# Side-chain changes at the interface of a designed nanobody

The target was a Ruminobacter protein containing a nuclease-associated modular DNA-binding 1 domain: MTGKKTSITVRGKTFESVSEMCRHYGIGRSRWNNVIRKTGNAEKALELCLSYESDSMKKVSINGMTFNSIIEASAYFGLNPTSVYTKICRHKISAEDAISSLIRNGKAGSEHEDSE

The starting binder was a nanobody of 123 residues: QVQLQESGGGLVQPGGSLRLSCAASGDISSFYYYGWYRQAPGHQRELVAVKVRGSPTKYTESVKGRFTISRDNARKMVYLQMNSLKPEDTAVYYCNAATSTYYDGDRYFYNYWGQGTQVTVSS

Co-folded model of the target and the binder:
Amino acid sequence: MTGKKTSITVRGKTFESVSEMCRHYGIGRSRWNNVIRKTGNAEKALELCLSYESDSMKKVSINGMTFNSIIEASAYFGLNPTSVYTKICRHKISAEDAISSLIRNGKAGSEHEDSE
Amino acid sequence: QVQLQESGGGLVQPGGSLRLSCAASGDISSFYYYGWYRQAPGHQRELVAVKVRGSPTKYTESVKGRFTISRDNARKMVYLQMNSLKPEDTAVYYCNAATSTYYDGDRYFYNYWGQGTQVTVSS
């Protein structure tokens, strides 16, 4: 009956559920849901979701230093990567501006970064 | 939830050595990153050393060649070996680590900090 997970086949591999497929490829389920709704095609949706993950791993430059990802830059400055991503999204600013703002506001090395 | 507790700080003469330890309450093999940061009075907390999954260990320039970060998964310990200590290394040293998880399909990071251990290098 309803409530069972729907299997999905992408790139020639069959998964028992969409969530299993997302875990296998390391993509976010919320992003998948948005992309599949817009594309209506599982192969294209996977391609686009993997492109988003690649963009999140692109190099960033902060204070003249280059990092291989926002995660690496966040760790360098003692910031929670989730806080950095949230600030980028909420304020629509660059990773450099987000990190600089968090450092200026005293968040660098903060013991209690409860980023939700 | 992971708890971190530093130990091994103290008073040392210039040129001396200390090894800082950071005991974790859980499995450390799953850490996405772990590292050491320090804060001297009147200064912002700064990186000492950090290991991020899939990347080389990074050290702040002033400690390269003198400090070494390591871990022991079996003992649930992260270490910072500090050699050739200088007065400018005087600070409170903090252990930090991050785990990641998926919640509602999105990846989230959780940072954990220790309480800090004082290192004083007397002139």

Initially, the site centred on target residues Ile71 to Thr82, which span helical segments and a connecting loop. Binder Tyr32, Tyr33 and Phe109 covered a hydrophobic patch formed by target Ile71, Ala75 and Pro81, while the binder's framework residues Tyr37, Leu47 and Trp113 lay against target Ala75, Tyr76 and Gly78. Numbering is sequential along each chain and follows no antibody scheme.

All structures and binding effects described here were computed, not observed. Each variant was made from the best design so far, called the reference, and compared with it.

(1) Changes: G105A, D106N and F109Y. Predicted effect on the binder's hold on the target: looser. In CDR3, Tyr109 kept the contacts of phenylalanine, position 105 still had no stable partner, and position 106 lost a marginal contact with target Arg31. The binder shifted, but these small differences did not explain the decline. The starting design remained the reference.

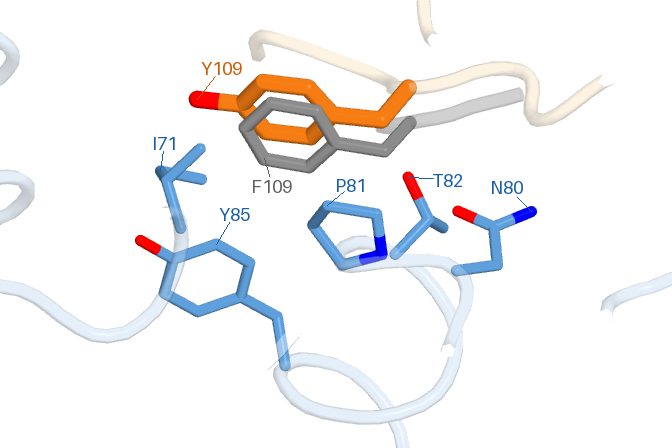
F109Y near target Ile71, Pro81 and Thr82, with the old binder superposed on the new pose (old side chain gray, new orange, target blue). Throughout, dashed lines are the polar contacts of just the one model drawn; the description keeps to bonds found in a majority of the models.

(2) For binding to the target, S29M was predicted to be beneficial. Ser29 in CDR1 had no lasting contact, whereas the longer methionine rested against target Arg11, plausibly along its aliphatic stem. The binder also moved, bringing its Asp27 and Ser30 onto target His24, so the benefit may have involved much of the loop. This variant became the reference.

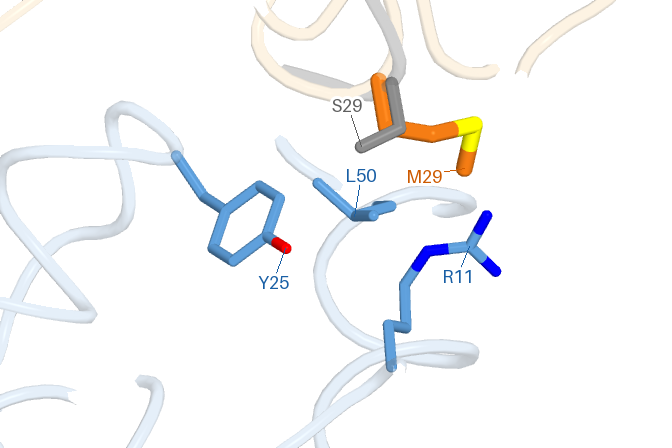
S29M near target Arg11, Tyr25 and Leu50, with the old binder superposed on the new pose.

(3) Our model suggested that S55K, T101Q and N111I greatly hindered recognition of the target. Binder Ser55 had hydrogen-bonded to target Glu72, Asn111 had rested on target Asn80, and Thr101 had grazed target Arg23. The variant could not be placed reliably and was discarded. Larger or less polar side chains may have suited these polar partners poorly.

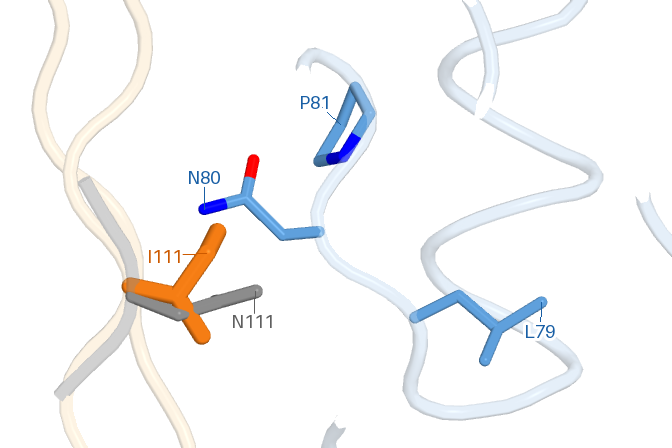
N111I near target Leu79, Asn80 and Pro81, with the variant superposed on the reference pose.

(4) Applied to the reference, K58S, S100D and R107L strongly disfavored predicted binding. The original residues had made only glancing contacts, which did not account for the loss of a dependable pose. Removing two positive charges and adding a negative one may have been costly near target Asp55 and Glu72. The reference was kept.

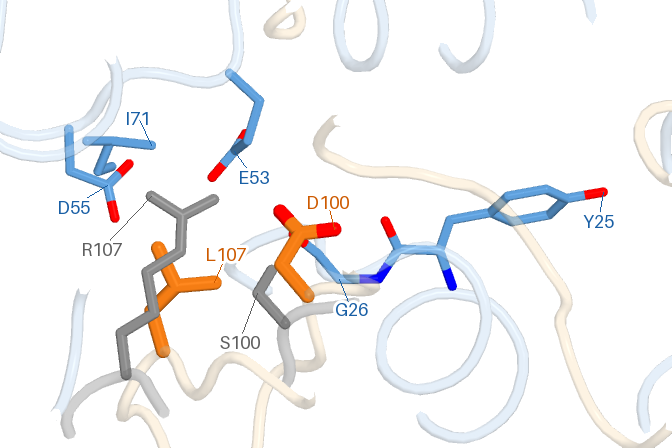
R107L and S100D near target Gly26, Glu53 and Asp55, superposed on the reference pose.

(5) Changes: M29T, Y33L and G54S. Computed effect on the binder's hold: much looser. Binder Thr29 traded packing on target Arg11 for a hydrogen bond to target His24, which binder Asp27 no longer bonded as the pose moved. Binder Leu33 still met target Ala75, but lost target Pro81 and the hydrogen bond to the target's Leu79 backbone. Position 54 stayed marginal. Losing either the long methionine or the aromatic ring could have mattered, and none of the changes was retained.

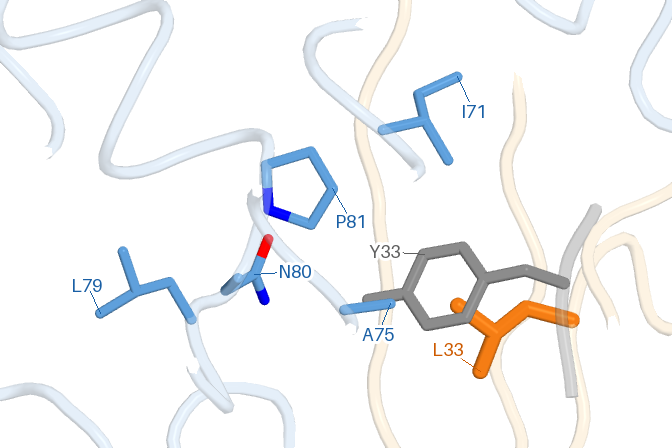
Y33L near target Ala75, Leu79 and Pro81.

(6) For binding, D27Y, V52T and R53K were predicted to be very harmful. Binder Asp27 had hydrogen-bonded to target His24 and Tyr25, while Arg53 had bonded to the target's Tyr25 backbone and lain against target Leu50. Binder Val52 had been peripheral. No credible complex emerged, so the reference stood. Lysine preserves arginine's charge but not its hydrogen-bonding geometry, although its effect could not be separated from the others.

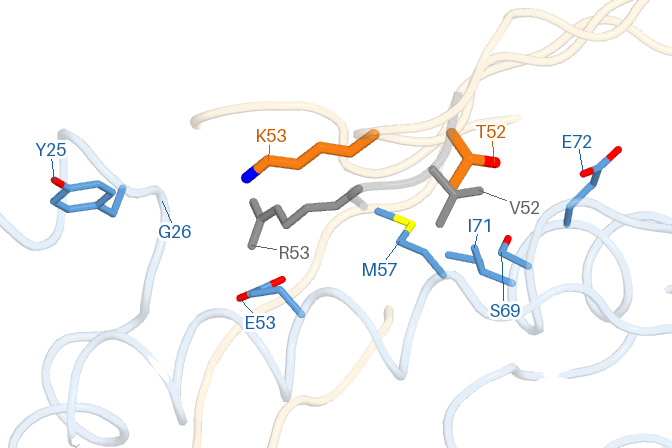
R53K and V52T near target Tyr25, Glu53, Ile71 and Glu72.

(7) Our model suggested that S30E, R107K and F109L severely hindered recognition. Binder Ser30 had fitted against target His24 and Tyr25, Phe109 had covered target Ile71 and Pro81, and Arg107 had made only light contact. The variant had no well-defined placement and was dropped. Crowding at position 30 and loss of the ring at 109 were both possible causes.

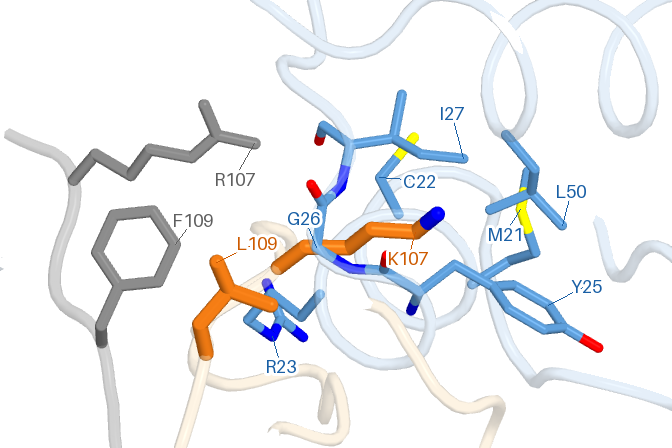
F109L and R107K superposed on the reference pose, with target Arg23, Tyr25, Gly26 and Leu50.

(8) Applied to the reference, S30G, Y32F and R107K were expected to disfavor binding strongly. Glycine removed the side chain beside target His24 and Tyr25 and may have made CDR1 too flexible. Phenylalanine retained the ring with which binder Tyr32 had met target Ile71, and lysine retained the charge at 107. Without a trustworthy pose the cause stayed unresolved, and the reference was unchanged.

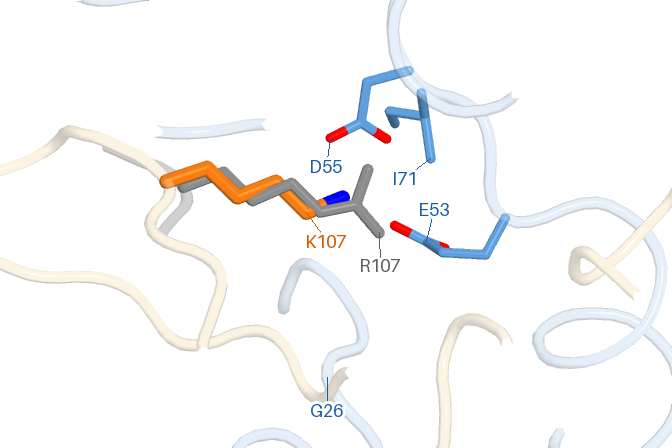
R107K near target Gly26, Glu53 and Asp55, superposed on the reference pose.

(9) Changes: S30I, K58Y and R107Y. Predicted effect on the binder's hold: far looser. A branched side chain replaced the serine beside target His24 and Tyr25, and rings replaced basic residues that had skimmed target Glu72 and Asp55. Added bulk or lost charge may have been responsible, but the new contacts could not be determined. The variant was set aside.

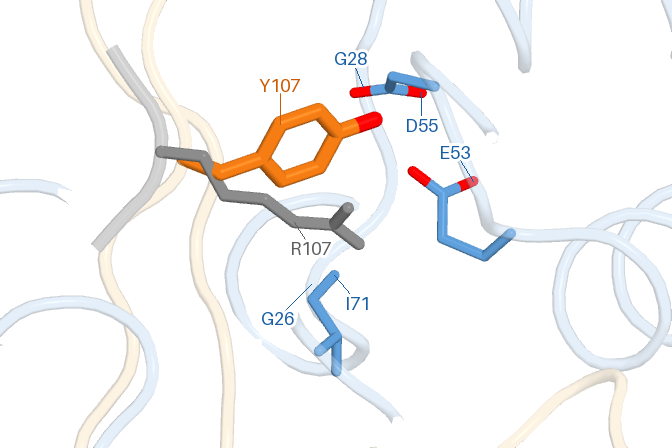
R107Y near target Gly26, Glu53 and Asp55, superposed on the reference pose.

(10) For modelled binding, F109T alone was very harmful. Binder Phe109 had packed against target Ile71 and Pro81 while its backbone hydrogen-bonded to target Asn80 and Thr82. Threonine could in principle make the same backbone bonds, yet no reliable pose remained. The ring therefore probably both covered the hydrophobic patch and held the backbone in register. Phe109 was retained.

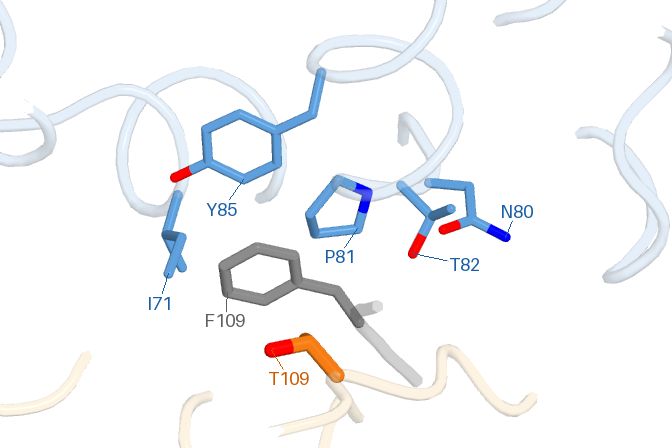
F109T near target Ile71, Asn80, Pro81 and Thr82.

(11) Our model suggested that D27G hindered recognition. Binder Asp27 had hydrogen-bonded to target His24 and Tyr25, whereas glycine made no persistent contact. The binder shifted, and its Met29 and Ser30 also lost their packing. The aspartate thus appeared to anchor this stretch of CDR1, and it was kept.

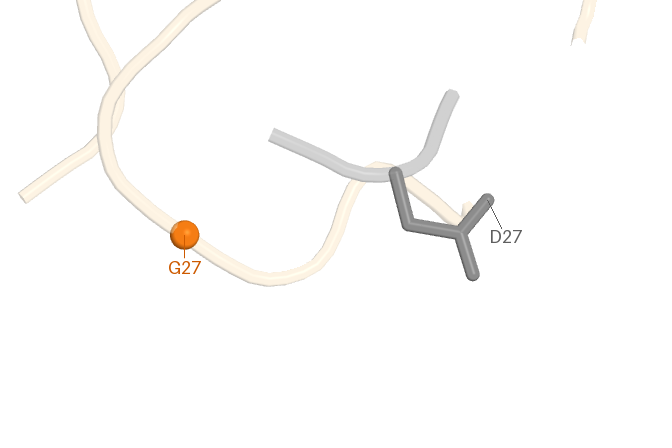
D27G, with the old binder superposed on the new pose and no target residue near enough to be drawn.

(12) Applied to the reference, Y32T, Y102W and D104G favored predicted binding. Binder position 32 exchanged target Ile71 for target Glu53, which also gained a salt bridge with binder Arg53. Binder Trp102 lay on target Ile27 and Gly28 without tyrosine's contact to target Gly26, and position 104 remained unengaged. The salt bridge and broader ring may have outweighed the loss of hydrogen bonds from binder Tyr33 and Ser55 and of Trp113 packing on target Gly78. All three changes entered the reference.

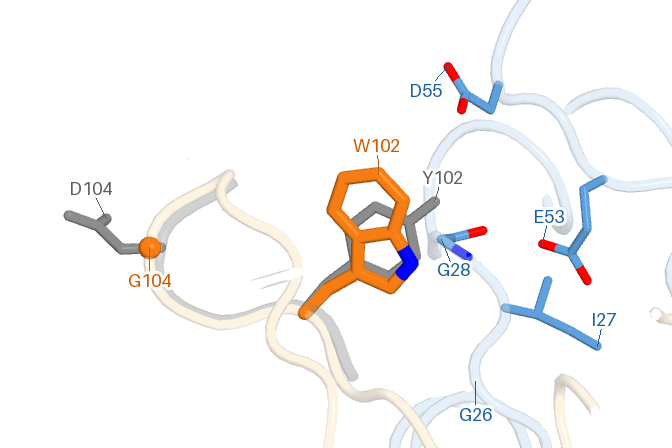
Y102W and D104G near target Gly26, Ile27, Gly28 and Glu53.

(13) Changes: D27T, R107W and F109L. Modelled effect on the binder's hold: much looser. In the new reference, binder Arg107 formed a salt bridge with target Glu53 and a hydrogen bond to the target's Gly26 backbone. Tryptophan could not supply that charge, and the other changes removed side chains already implicated individually. No convincing complex was obtained, and the variant was discarded.

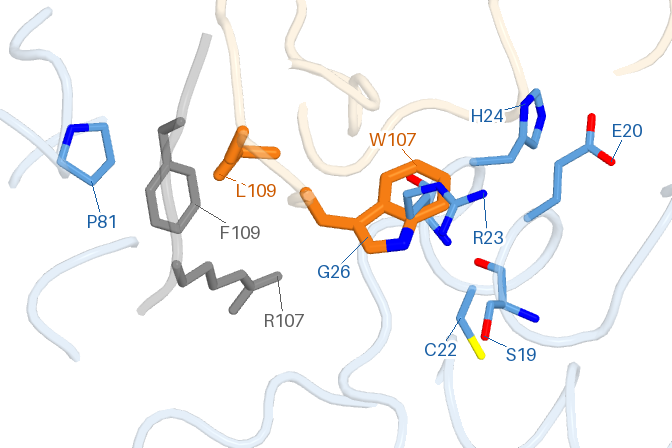
F109L and R107W superposed on the reference pose, with target Arg23, His24, Gly26 and Pro81.

(14) For binding to the target, V52Y was predicted to be severely harmful. Val52 in CDR2 had sat against target Glu72, on a helix, and with tyrosine the binder found no dependable position. The likeliest reading was that this space could not accommodate a large ring. Valine was kept.

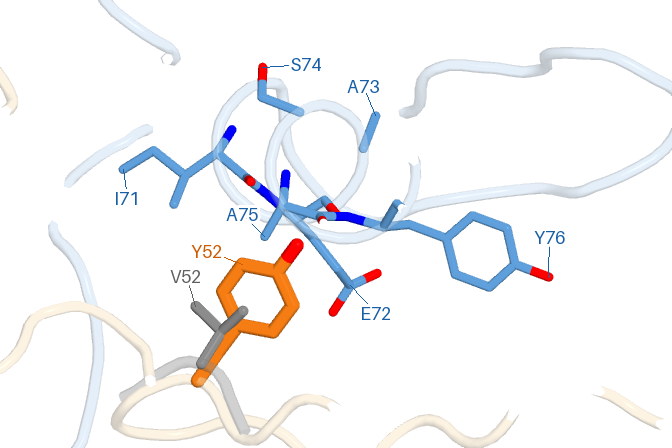
V52Y near target Ile71, Glu72 and Ala75, superposed on the reference pose.

(15) Our model suggested that Y33F, T57P and W102E greatly hindered recognition. Binder Phe33 kept target Ala75 and Pro81 but lost target Ile71, while Glu102 gave up target Ile27 and Gly28 and only brushed target Arg31. The binder moved, gaining packing on target Ala75 and Gly78 but losing CDR1 contacts with target Arg11 and His24. Glutamate was probably a poor substitute for a flat ring, and proline, though without a stable partner, may have distorted CDR2. The reference stood.

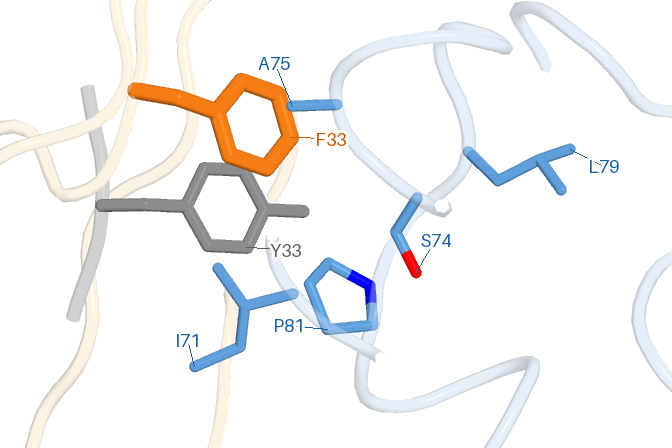
Y33F near target Ile71, Ala75 and Pro81.

(16) Applied to the reference, D27M, R53S and F109W strongly disfavored computed binding. The first two changes removed the groups that had bonded to target His24, Tyr25 and Glu53. The third enlarged a ring already fitted against target Ile71, Pro81 and Tyr85. Any of these might explain why the pose became uncertain, and none was carried forward.

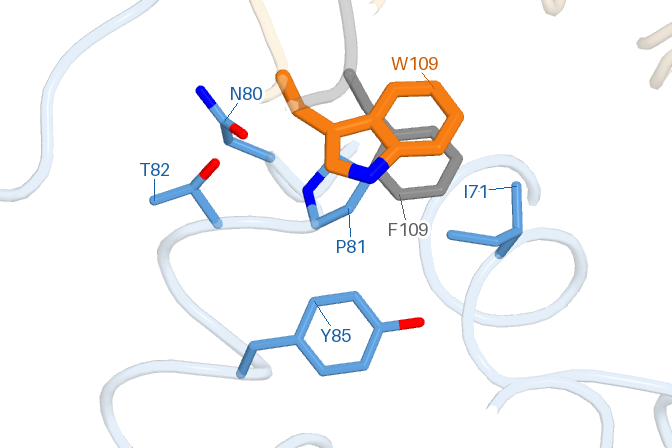
F109W near target Ile71, Pro81 and Tyr85.

(17) Changes: S30A, Y33F and T57I. Predicted effect on the binder's hold: tighter. Binder Ala30 contacted target Tyr25 as well as His24, consistent with a methyl group suiting these rings. Binder Phe33 lost target Ile71 but kept target Ala75 and Pro81; the tyrosine had already lost its hydrogen bond, so its hydroxyl was probably dispensable. Binder Ile57 had no stable partner, while Ser55 regained its bond to target Glu72. This variant became the reference, suggesting that Y33F alone had not caused the decline in variant 15.

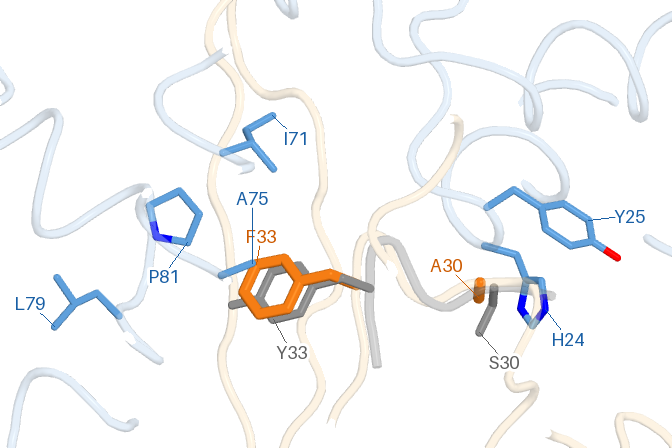
Y33F and S30A near target His24, Tyr25, Ala75 and Pro81.

(18) For predicted binding, W102L was harmful. Binder Trp102 had lain on target Gly28, whereas leucine scarcely reached that loop. Binder Arg107 lost its bond to the target's Gly26 backbone, although Asp27 gained one to target Tyr25. A broad ring probably covered the exposed backbone at glycine better than a branched side chain could. Tryptophan was retained.

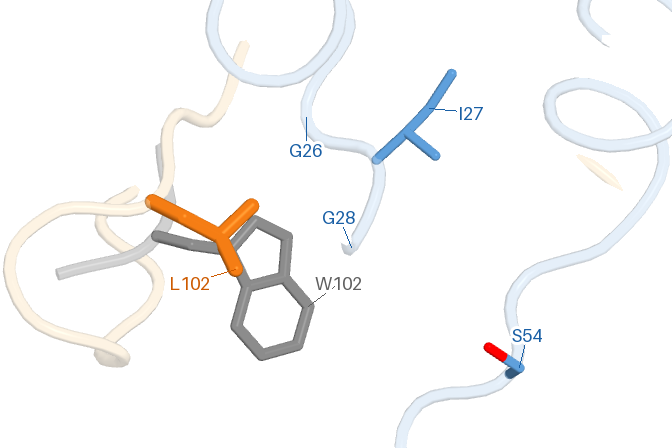
W102L near target Gly26, Ile27 and Gly28.

The best design was variant 17, which carried S29M, S30A, Y32T, Y33F, T57I, Y102W and D104G. Its interface was modelled with confidence, and it was predicted to bind far better than the starting design.

Its sequence was: QVQLQESGGGLVQPGGSLRLSCAASGDIMAFTFYGWYRQAPGHQRELVAVKVRGSPIKYTESVKGRFTISRDNARKMVYLQMNSLKPEDTAVYYCNAATSTWYGGDRYFYNYWGQGTQVTVSS

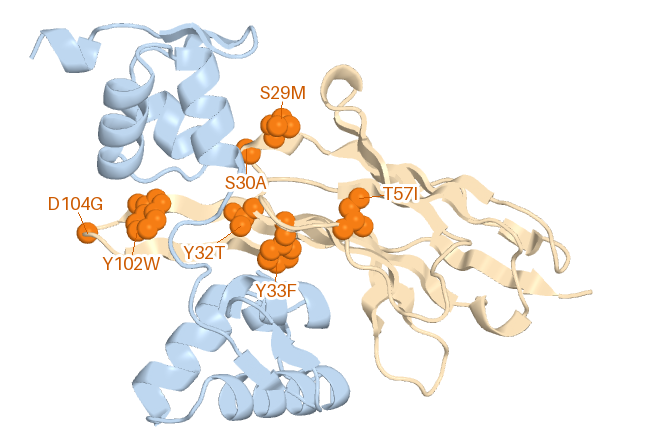
The final complex, with the target pale blue, the binder pale orange and side chains differing from the start shown as orange spheres.

Overall, the predictions favored a binder that engaged two regions of the target. At target Ile71, Ala75 and Pro81, they favored phenylalanine at binder position 109 and an aromatic ring at 33, with compact Val52 and hydrogen-bonding Ser55 beside target Glu72. In the other region, they favored aspartate at binder position 27 for target His24, a long nonpolar methionine at 29 for target Arg11, a small side chain at 30, and a broad ring at 102 over target Gly28. Binder Arg53 and Arg107 paired with target Glu53 and bonded to the target backbone.

Single changes supported the preferences at binder positions 27, 29, 52, 102 and 109, while the rest were inferred from contacts and combined changes. The predictions argued against a bulky ring at 52, removing the rings at 102 or 109, stripping the side chain from 27 and, less certainly, replacing either arginine, even with lysine.